Substitutions in an antibody Fv modelled against a Ktedonobacterales phage tail assembly chaperone

Target sequence: MSWQIIHRVLGLALVDTTFWQALQNDPRTALREGGFQLTEKEQEAFCNLPRNNLSELSQQLLESLPAE

Starting Fv, with each chain numbered sequentially: VH: QVQLPESGPRLVKPSETLSLTCSVSGESINVPGVLWTWIRQHPGKGLEWIGNIFYSGKAHYSPSLKTRLTISIDTSKNQFYLRLNSATAADTAVYYCARMALRIENGQLLGLLMDVWGQGTTVTVSS VL: DIVMTQSPLSLPVTPGEPASISCRSSQSLSDGNGPSLLDWYLQKPGQSPQLLIYLVSNRFSGVPDRFSGSGSGTYFTLKISRVEAEDVGVYYCMQYSEFPPTFGQGTKVEIK

Computed backbone of the complex, before any changes:
């Protein structure tokens, strides 16, 4: 997942509680409706991350990089 | 005040392993949202990102160095490390450690800021 | 890898005069709706690099307001409205929009 996309997802989740709640409940739909262009592999990786709180998710996203 | 002194041998023979330590002082290395980073600067050239490590032990490596590169962390010593195998003259550089931190201010994401750098240590690879 | 190209590579300046440094990326640093993840650093003589500008245009804490950044897409500019003696050193742009992070080759600013 690109750093640019990670920044956009986290930036939106910080200021938009509706988006954050949608991301927790149905991440594929939330990402698609938020206009994020992710590969299927990136979407799968995101959906396997814990989303209990934004701090935990941000750590997991920063640790994830596109499979090279 | 956070400081990131680099240490290790300054002369490395070709084919041997380049090994450096970054000692973090003024804060715990065992924190989320920080990429503990290695950067190098070749003589007469610019800066090159080498890799980073998280407190969890997860590391990311420059694709050009990945096959020779290991970055590791010891949170109990508040240190992280660089190992570059099979050194050549092309690895002669000033090596910096840096803190690349996720910054949020007033509810807004500022990005990943590389706001703290070590003083740098020169490593020469020579016979 | 995204190649970052700076111009000029050497910039002699007269104190009190403006200075401008450009940075061009080999591909867009934005996906259209997000910020360009482009930062500027200054390495003063004998020192480590220090952060000046983050996310194209935001001054880092303690950076004088004579420094400003702008740009989008593939072309970015750092401007110094009135150069001072303490502004000498090598200026680097860095992108981290795409892995791996990459730096420009540097612009040496010196007093003529």
């Amino acid at each position: 997942m690109s750093w640019q996309i990670i920044h956009r997802v986290l930036g939106l989740a910080l200021v938009d509680t509706t988006f954050w709640q949608a991301l927790q409940n149905d991440p594929r739909t939330a990402l698609r409706e938020g206009g994020f262009q992710l590969t299927e592999k990136e979407q799968e990786a995101f959906c396997n991350l814990p989303r209990n709180n934004l701090s935990e998710l941000s750590q997991q996203l920063l640790e994830s990089l596109p499979a090279e | 005040q956070v400081q990131l002194p680099e240490s290790g041998p300054r002369l490395v023979k070709p084919s041997e392993t380049l090994s450096l330590t970054c000692s973090v002082s003024g804060e715990s290395i065992n924190v989320p949202g920080v990429l503990w980073t290695w950067i190098r600067q070749h003589p007469g050239k610019g800066l090159e990102w080498i890799g980073n490590i998280f407190y969890s032990g997860k590391a990311h490596y420059s694709p050009s160095l990945k096959t020779r590169l290991t970055i590791s962390i010891d949170t109990s010593k508040n240190q992280f490390y660089l190992r570059l195998n099979s050194a050549t003259a092309a690895d002669t550089a000033v090596y910096y450690c840096a803190r690349m931190a996720l910054r949020i201010e007033n509810g807004q994401l500022l990005g990943l800021l590389m706001d703290v750098w070590g003083q740098g240590t020169t490593v020469t690879v020579s016979s | 890898d995204i190649v970052m190209t700076q111009s000029p590579l050497s910039l002699p300046v007269t104190p009190g005069e403006p200075a401008s440094i450009s940075c061009r990326s080999s591909q867009s640093l934005s996906d259209g709706n997000g910020p360009s993840l482009l930062d500027w650093y200054l390495q003063k003589p004998g020192q480590s690099p220090q952060l000046l500008i983050y996310l194209v245009s935001n001054r880092f804490s303690g950076v004088p307001d004579r420094f400003s950044g702008s740009g989008s897409g593939t072309y970015f500019t750092l401007k110094i409205s009135r150069v001072e003696a303490e502004d000498v050193g090598v200026y680097y742009c860095m992108q981290y929009s795409e892995f791996p992070p990459t730096f420009g080759q540097g612009t040496k600013v010196e007093i003529k």

All structures and binding outcomes described here were computed, and none was measured.

(1) The light-chain Gly34Phe substitution in CDR-L1 was predicted to boost affinity for the target. Glycine had only grazed target Gln4 and Arg8, whereas phenylalanine lay against His7 and Arg8 of that helix. Its ring probably supplied a broad surface for the flat imidazole and the long arginine side chain. Heavy-chain Leu112 also reached target His7, light-chain Ser97 added a hydrogen bond to target Gln4, and light-chain Pro101 met target Trp3. This variant became the working design.

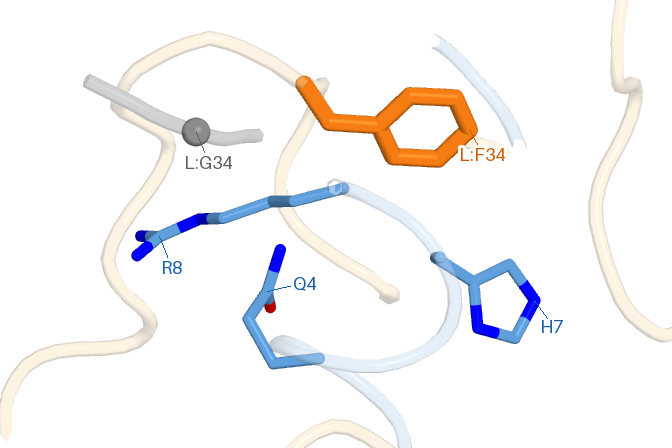
Light-chain Gly34Phe beside target Gln4, His7 and Arg8, with the old side chain in gray, the new one in orange and target residues in blue. Here and below, any dashes link polar atoms that lie close in one sampled model; the text goes by what most predictions agree on, which may be fewer bonds.

(2) The light-chain Phe34Asn variant was predicted to bind much less strongly than the working design. Asparagine stayed against target Arg8 but gave up His7, as did heavy-chain Leu112. A small amide apparently could not cover both target residues as the ring had. Phe34 was retained.

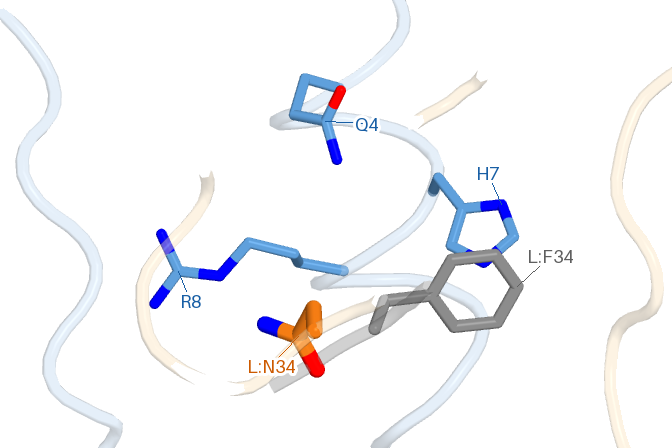
Light-chain Phe34Asn with target Gln4, His7 and Arg8.

(3) The light-chain Asp31Tyr mutant, also in CDR-L1, was expected to bind less avidly than the working design. Aspartate had made only marginal contact with target Arg8. Tyrosine spread across target Gln4, Ile5, Arg8 and Phe36 and hydrogen-bonded to the Gln37 backbone, while the backbone of light-chain Pro35 bonded to target Arg8. However, light-chain Phe34 left target His7, and heavy-chain Leu109 left target Leu10. The new peripheral contacts may have come at the expense of more valuable central ones, and Asp31 was kept.

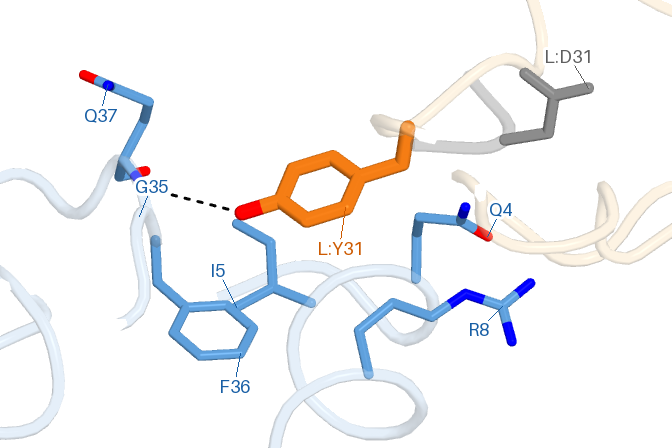
Light-chain Asp31Tyr with target Gln4, Ile5, Arg8, Gly35, Phe36 and Gln37, the old binder being superimposed on the new pose.

(4) Heavy-chain Val34Trp in CDR-H1 was modelled as detrimental to binding. Valine had brushed target Gln59, and tryptophan made no persistent target contact. Within the heavy chain, Gly33 lost its backbone hydrogen bond to target Gln59, Leu35 left target Trp3, and His60 lost its bond to the target Glu63 backbone. New bonds from heavy-chain Lys58 to the target Glu63 and Leu65 backbones, and contact between heavy-chain His60 and target Ala67, did not compensate. The bulky indole presumably displaced its neighbours, and the substitution was dropped.

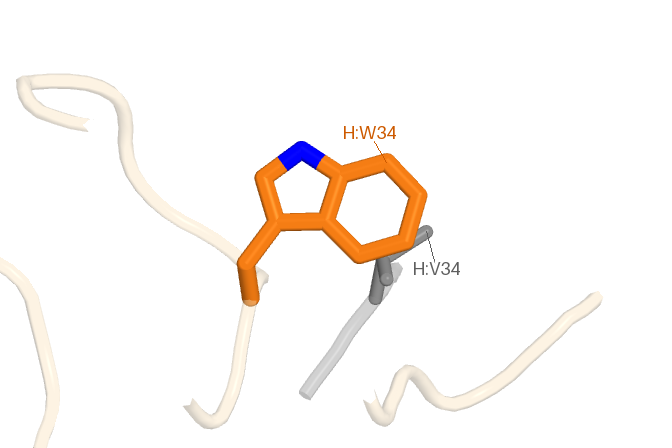
Heavy-chain Val34Trp, with no target residue near enough to be drawn.

(5) The light-chain Asn33Gly variant showed better predicted binding. Both residues had only a slight contact with target Arg8, but with glycine in place, light-chain Phe34 and Leu37 each formed a backbone hydrogen bond to target Gln4. Glycine permits backbone angles that other residues disfavor, so it may have let CDR-L1 settle around the glutamine. The substitution was added to the working design.

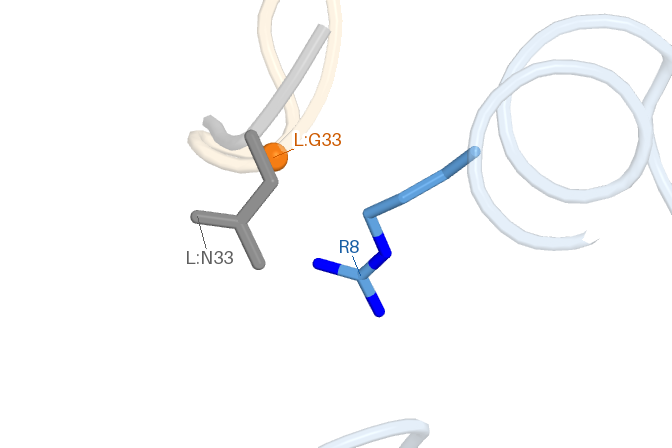
Light-chain Asn33Gly beside target Arg8.

(6) The computed effect of heavy-chain Ile104Asn, in CDR-H3, was strongly detrimental to affinity. Asparagine rested against target Leu14 just as isoleucine had, and heavy-chain Leu109 also reached that residue, while light-chain Phe34 lost its backbone bond to target Gln4. The contacts changed little for so large an effect. One plausible cost was holding a polar amide against a leucine that could offer it no hydrogen bond. Ile104 remained.

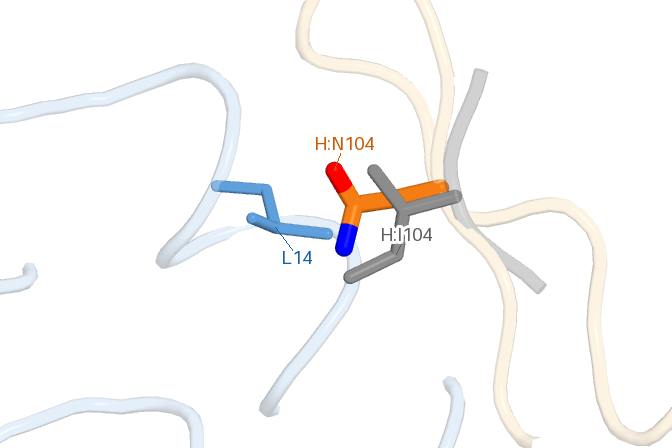
Heavy-chain Ile104Asn beside target Leu14.

(7) The heavy-chain Leu109Gly substitution was predicted to compromise affinity severely. This CDR-H3 leucine had covered target His7, Leu10 and Gly11, where the absence of a side chain at Gly11 leaves room for a partner to approach the helix. The variant could not be placed reliably on the target, so its contacts were unknown. Removing a hydrophobic anchor, and perhaps loosening the loop, would account for the result. Leu109 was kept.

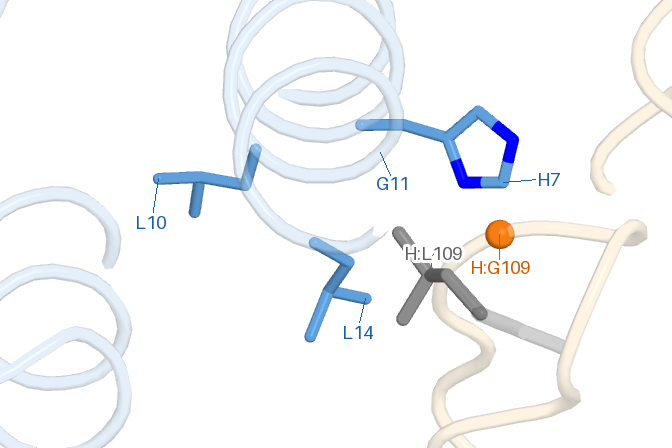
Heavy-chain Leu109Gly with target His7, Leu10, Gly11 and Leu14.

(8) The heavy-chain Tyr55Phe/Leu102Pro variant was computed to bind far less strongly. Tyr55 in CDR-H2 had lightly touched target Gln59, and Leu102 in CDR-H3 had lain against target Leu62. No dependable model of the complex emerged. Proline restricts the backbone and could have distorted CDR-H3, but neither substitution was tried alone, so the loss could not be assigned. Both were discarded.

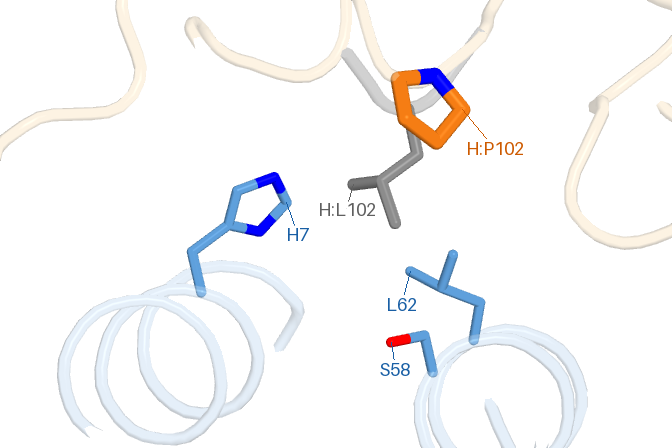
Heavy-chain Leu102Pro with target His7, Ser58 and Leu62, the variant being superimposed on the earlier design's pose.

(9) The light-chain Phe34Asp mutant was expected to bind much less avidly than the working design. Phenylalanine had covered target His7 and Arg8 and bonded to Gln4 through its backbone. Aspartate only skimmed Gln4 and Arg8, forming no salt bridge despite its complementary charge. Light-chain Gly33 gained a backbone bond to target Gln4 and light-chain Pro35 met target His7, but light-chain Leu37 lost its Gln4 bond and heavy-chain Leu112 left His7. As with glycine and asparagine, the missing ring surface seemed decisive, and Phe34 stayed.

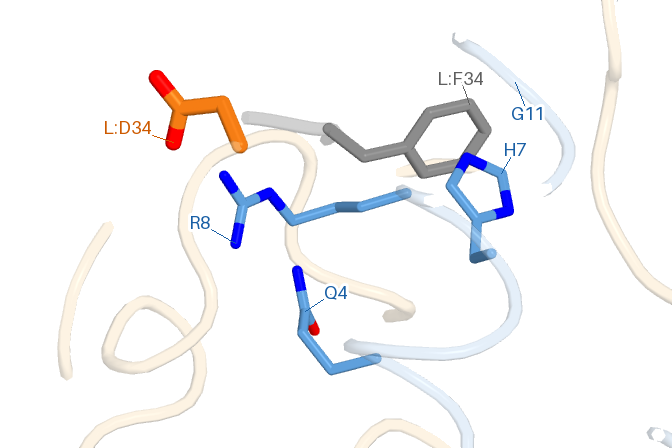
Light-chain Phe34Asp with target Gln4, His7, Arg8 and Gly11.

(10) Light-chain Leu37Phe was predicted to be very detrimental to binding. The CDR-L1 leucine had nestled among target Trp3, Gln4 and His7, with its backbone hydrogen-bonded to Gln4. The position of the variant on the target was uncertain. A larger, rigid ring may not have fitted this enclosed site, although no contacts were available to confirm it. The working design was unchanged.

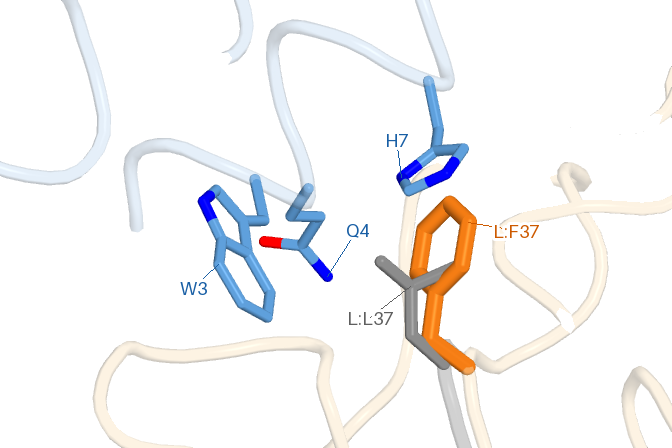
Light-chain Leu37Phe with target Trp3, Gln4 and His7.

(11) The light-chain Leu37Lys variant showed far poorer predicted binding. It likewise gave no trustworthy bound arrangement. Lysine would have brought a charge into the space between target Trp3 and His7. Together with the phenylalanine result, this suggested that the site required both the nonpolar character and the shape of leucine, which was retained.

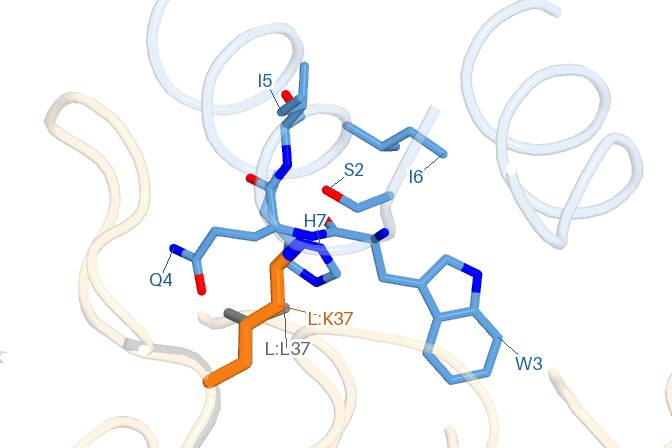
Light-chain Leu37Lys with target Ser2, Trp3, Gln4, Ile5, Ile6 and His7, the variant being overlaid on the earlier design's pose.

(12) For heavy-chain Phe54Met in CDR-H2, the expected effect on affinity was a large loss. Methionine still met target Leu62 and Glu63, but heavy-chain His60 lost both its packing and its hydrogen bond with target Glu63. In the light chain, Phe34 reached target Gly11 and Phe99 reached target Trp3, while Phe34 lost its backbone bond to target Gln4. The rigid ring may have braced the surrounding interface in a way that flexible methionine could not. Phe54 was kept.

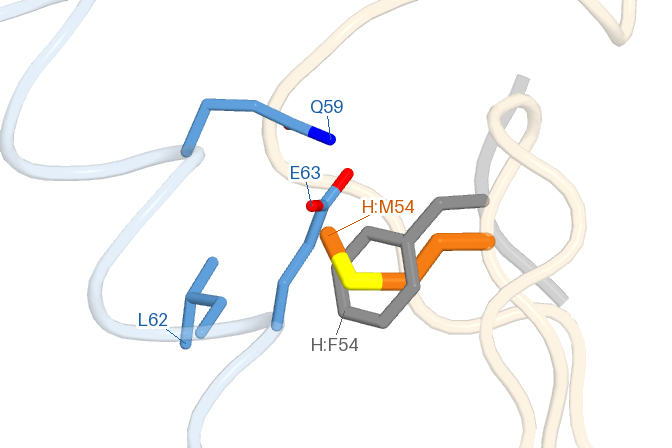
Heavy-chain Phe54Met with target Gln59, Leu62 and Glu63.

(13) The heavy-chain Leu112Ile substitution in CDR-H3 was computed to compromise affinity greatly. Leucine had bridged two target helices, touching Trp3 and His7 on one and Leu62 on the other. Isoleucine kept Trp3 and His7 but no longer reached Leu62. Heavy-chain Met100 gained contact with target Trp3, and light-chain Phe34 lost its backbone bond to target Gln4. Because the two isomers are similarly hydrophobic, branching closer to the backbone was the likely cause. Leu112 was retained.

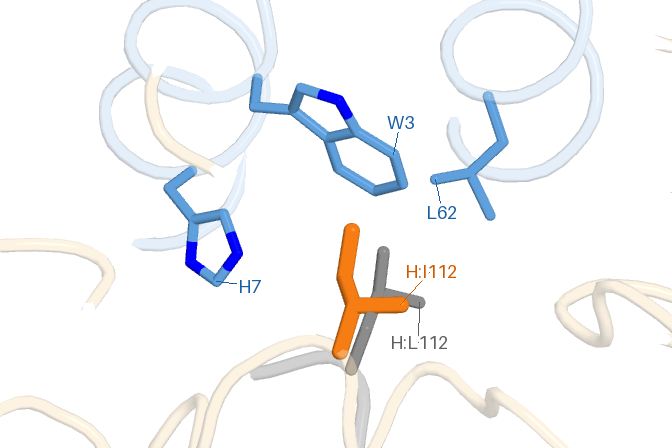
Heavy-chain Leu112Ile with target Trp3, His7 and Leu62.

(14) The heavy-chain Gly33Leu/Ser56Asn variant was predicted to bind more strongly than the working design. In CDR-H1, Leu33 preserved the backbone hydrogen bond that glycine had made to target Gln59 and added side-chain contact with target Ser58 and Gln59. In CDR-H2, Asn56 hydrogen-bonded to target Glu63, as serine had. The added leucine surface was a plausible contributor, but this comparison could not separate the substitutions. Both were carried forward.

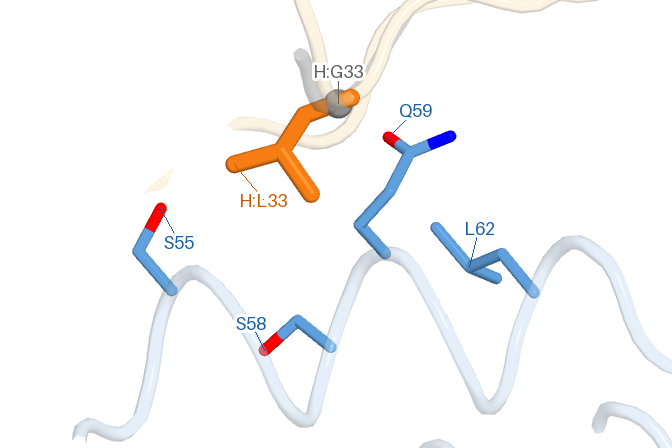
Heavy-chain Gly33Leu with target Ser55, Ser58, Gln59 and Leu62.

(15) The heavy-chain Leu109His mutant was expected to bind far less avidly than the working design. Histidine made no lasting target contact, abandoning His7, Leu10 and Gly11. Heavy-chain Leu110 met target Leu10, heavy-chain Met100 met target Trp3, and light-chain Asp31 met target Arg8. Meanwhile, light-chain Phe34 left target His7, and light-chain Pro35 and Leu37 lost their backbone bonds to target Gln4. Neither glycine nor a polar ring had replaced leucine successfully, consistent with a need for nonpolar bulk here. Leu109 stayed.

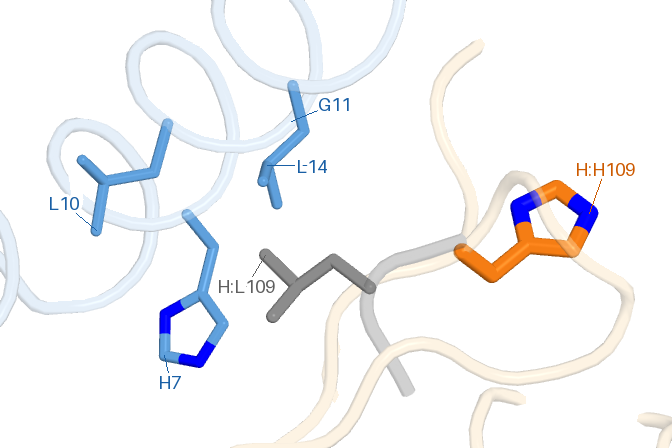
Heavy-chain Leu109His with target His7, Leu10, Gly11 and Leu14.

(16) The combination heavy-chain Asn56Ser/light-chain Pro35Trp was modelled as detrimental to binding. The restored serine still hydrogen-bonded to target Glu63, and tryptophan kept proline's backbone bond to target Gln4 without adding side-chain contact. Heavy-chain Met100 reached target Trp3, and light-chain Asp31 formed a salt bridge with target Arg8. However, heavy-chain Leu109 left target Leu10, while light-chain Leu37 lost its backbone bond to target Gln4 and light-chain Ser97 no longer rested against it. Losing proline may have relaxed CDR-L1, but the two effects were not separated, and neither substitution was adopted.

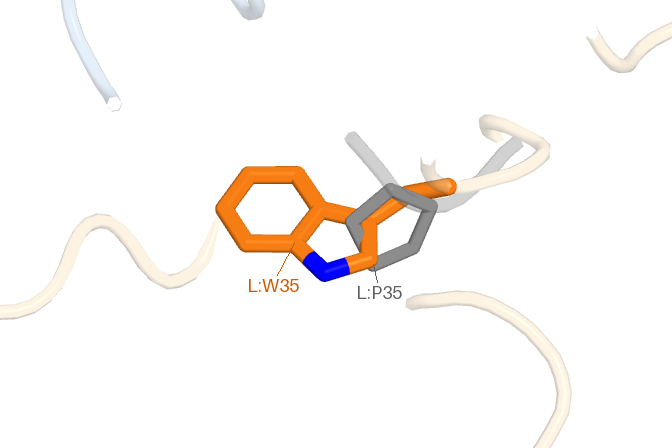
Light-chain Pro35Trp, with no target residue close enough to be shown.

The best design overall was variant 14, carrying heavy-chain Gly33Leu/Ser56Asn and light-chain Asn33Gly/Gly34Phe. It was predicted to bind far better than the starting Fv, and its interface was modelled with confidence.

Final sequence: VH: QVQLPESGPRLVKPSETLSLTCSVSGESINVPLVLWTWIRQHPGKGLEWIGNIFYNGKAHYSPSLKTRLTISIDTSKNQFYLRLNSATAADTAVYYCARMALRIENGQLLGLLMDVWGQGTTVTVSS VL: DIVMTQSPLSLPVTPGEPASISCRSSQSLSDGGFPSLLDWYLQKPGQSPQLLIYLVSNRFSGVPDRFSGSGSGTYFTLKISRVEAEDVGVYYCMQYSEFPPTFGQGTKVEIK

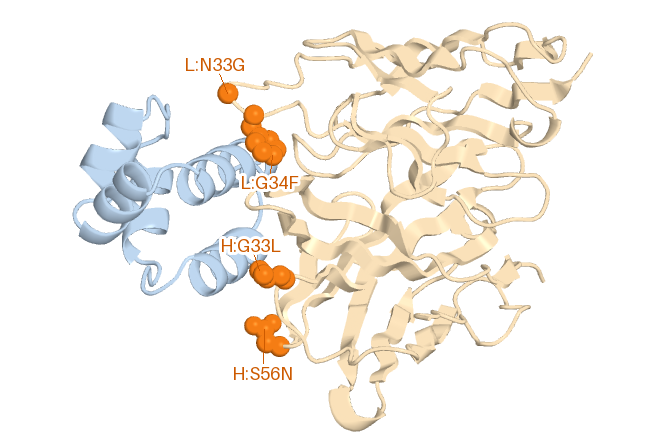
The final complex, with the target in pale blue, the binder in pale orange and side chains that differ from the start as orange spheres.

The predictions favored a binder that spanned two target helices with closely fitted nonpolar side chains. On the first, they favored leucine at light-chain 37 against target Trp3 and His7, phenylalanine at light-chain 34 across target His7 and Arg8, leucine at heavy-chain 109 over target Leu10 and Gly11, and isoleucine at heavy-chain 104 against target Leu14. Heavy-chain Leu112 linked this surface to target Leu62 on the other helix, where the ring of heavy-chain Phe54 was preferred. Leucine at heavy-chain 33, beside target Ser58 and Gln59, was favored in combination with Asn56.

The favored polar contacts were CDR-L1 backbone hydrogen bonds to target Gln4, apparently helped by light-chain Gly33, and bonds from heavy-chain Asn56 and His60 to target Glu63. The predictions disfavored small, polar or charged replacements at the nonpolar anchors, and even conservative changes of shape at light-chain 37 and heavy-chain 54 and 112. They also disfavored bulky aromatics at light-chain 31 and heavy-chain 34, where established contacts were lost as peripheral ones appeared.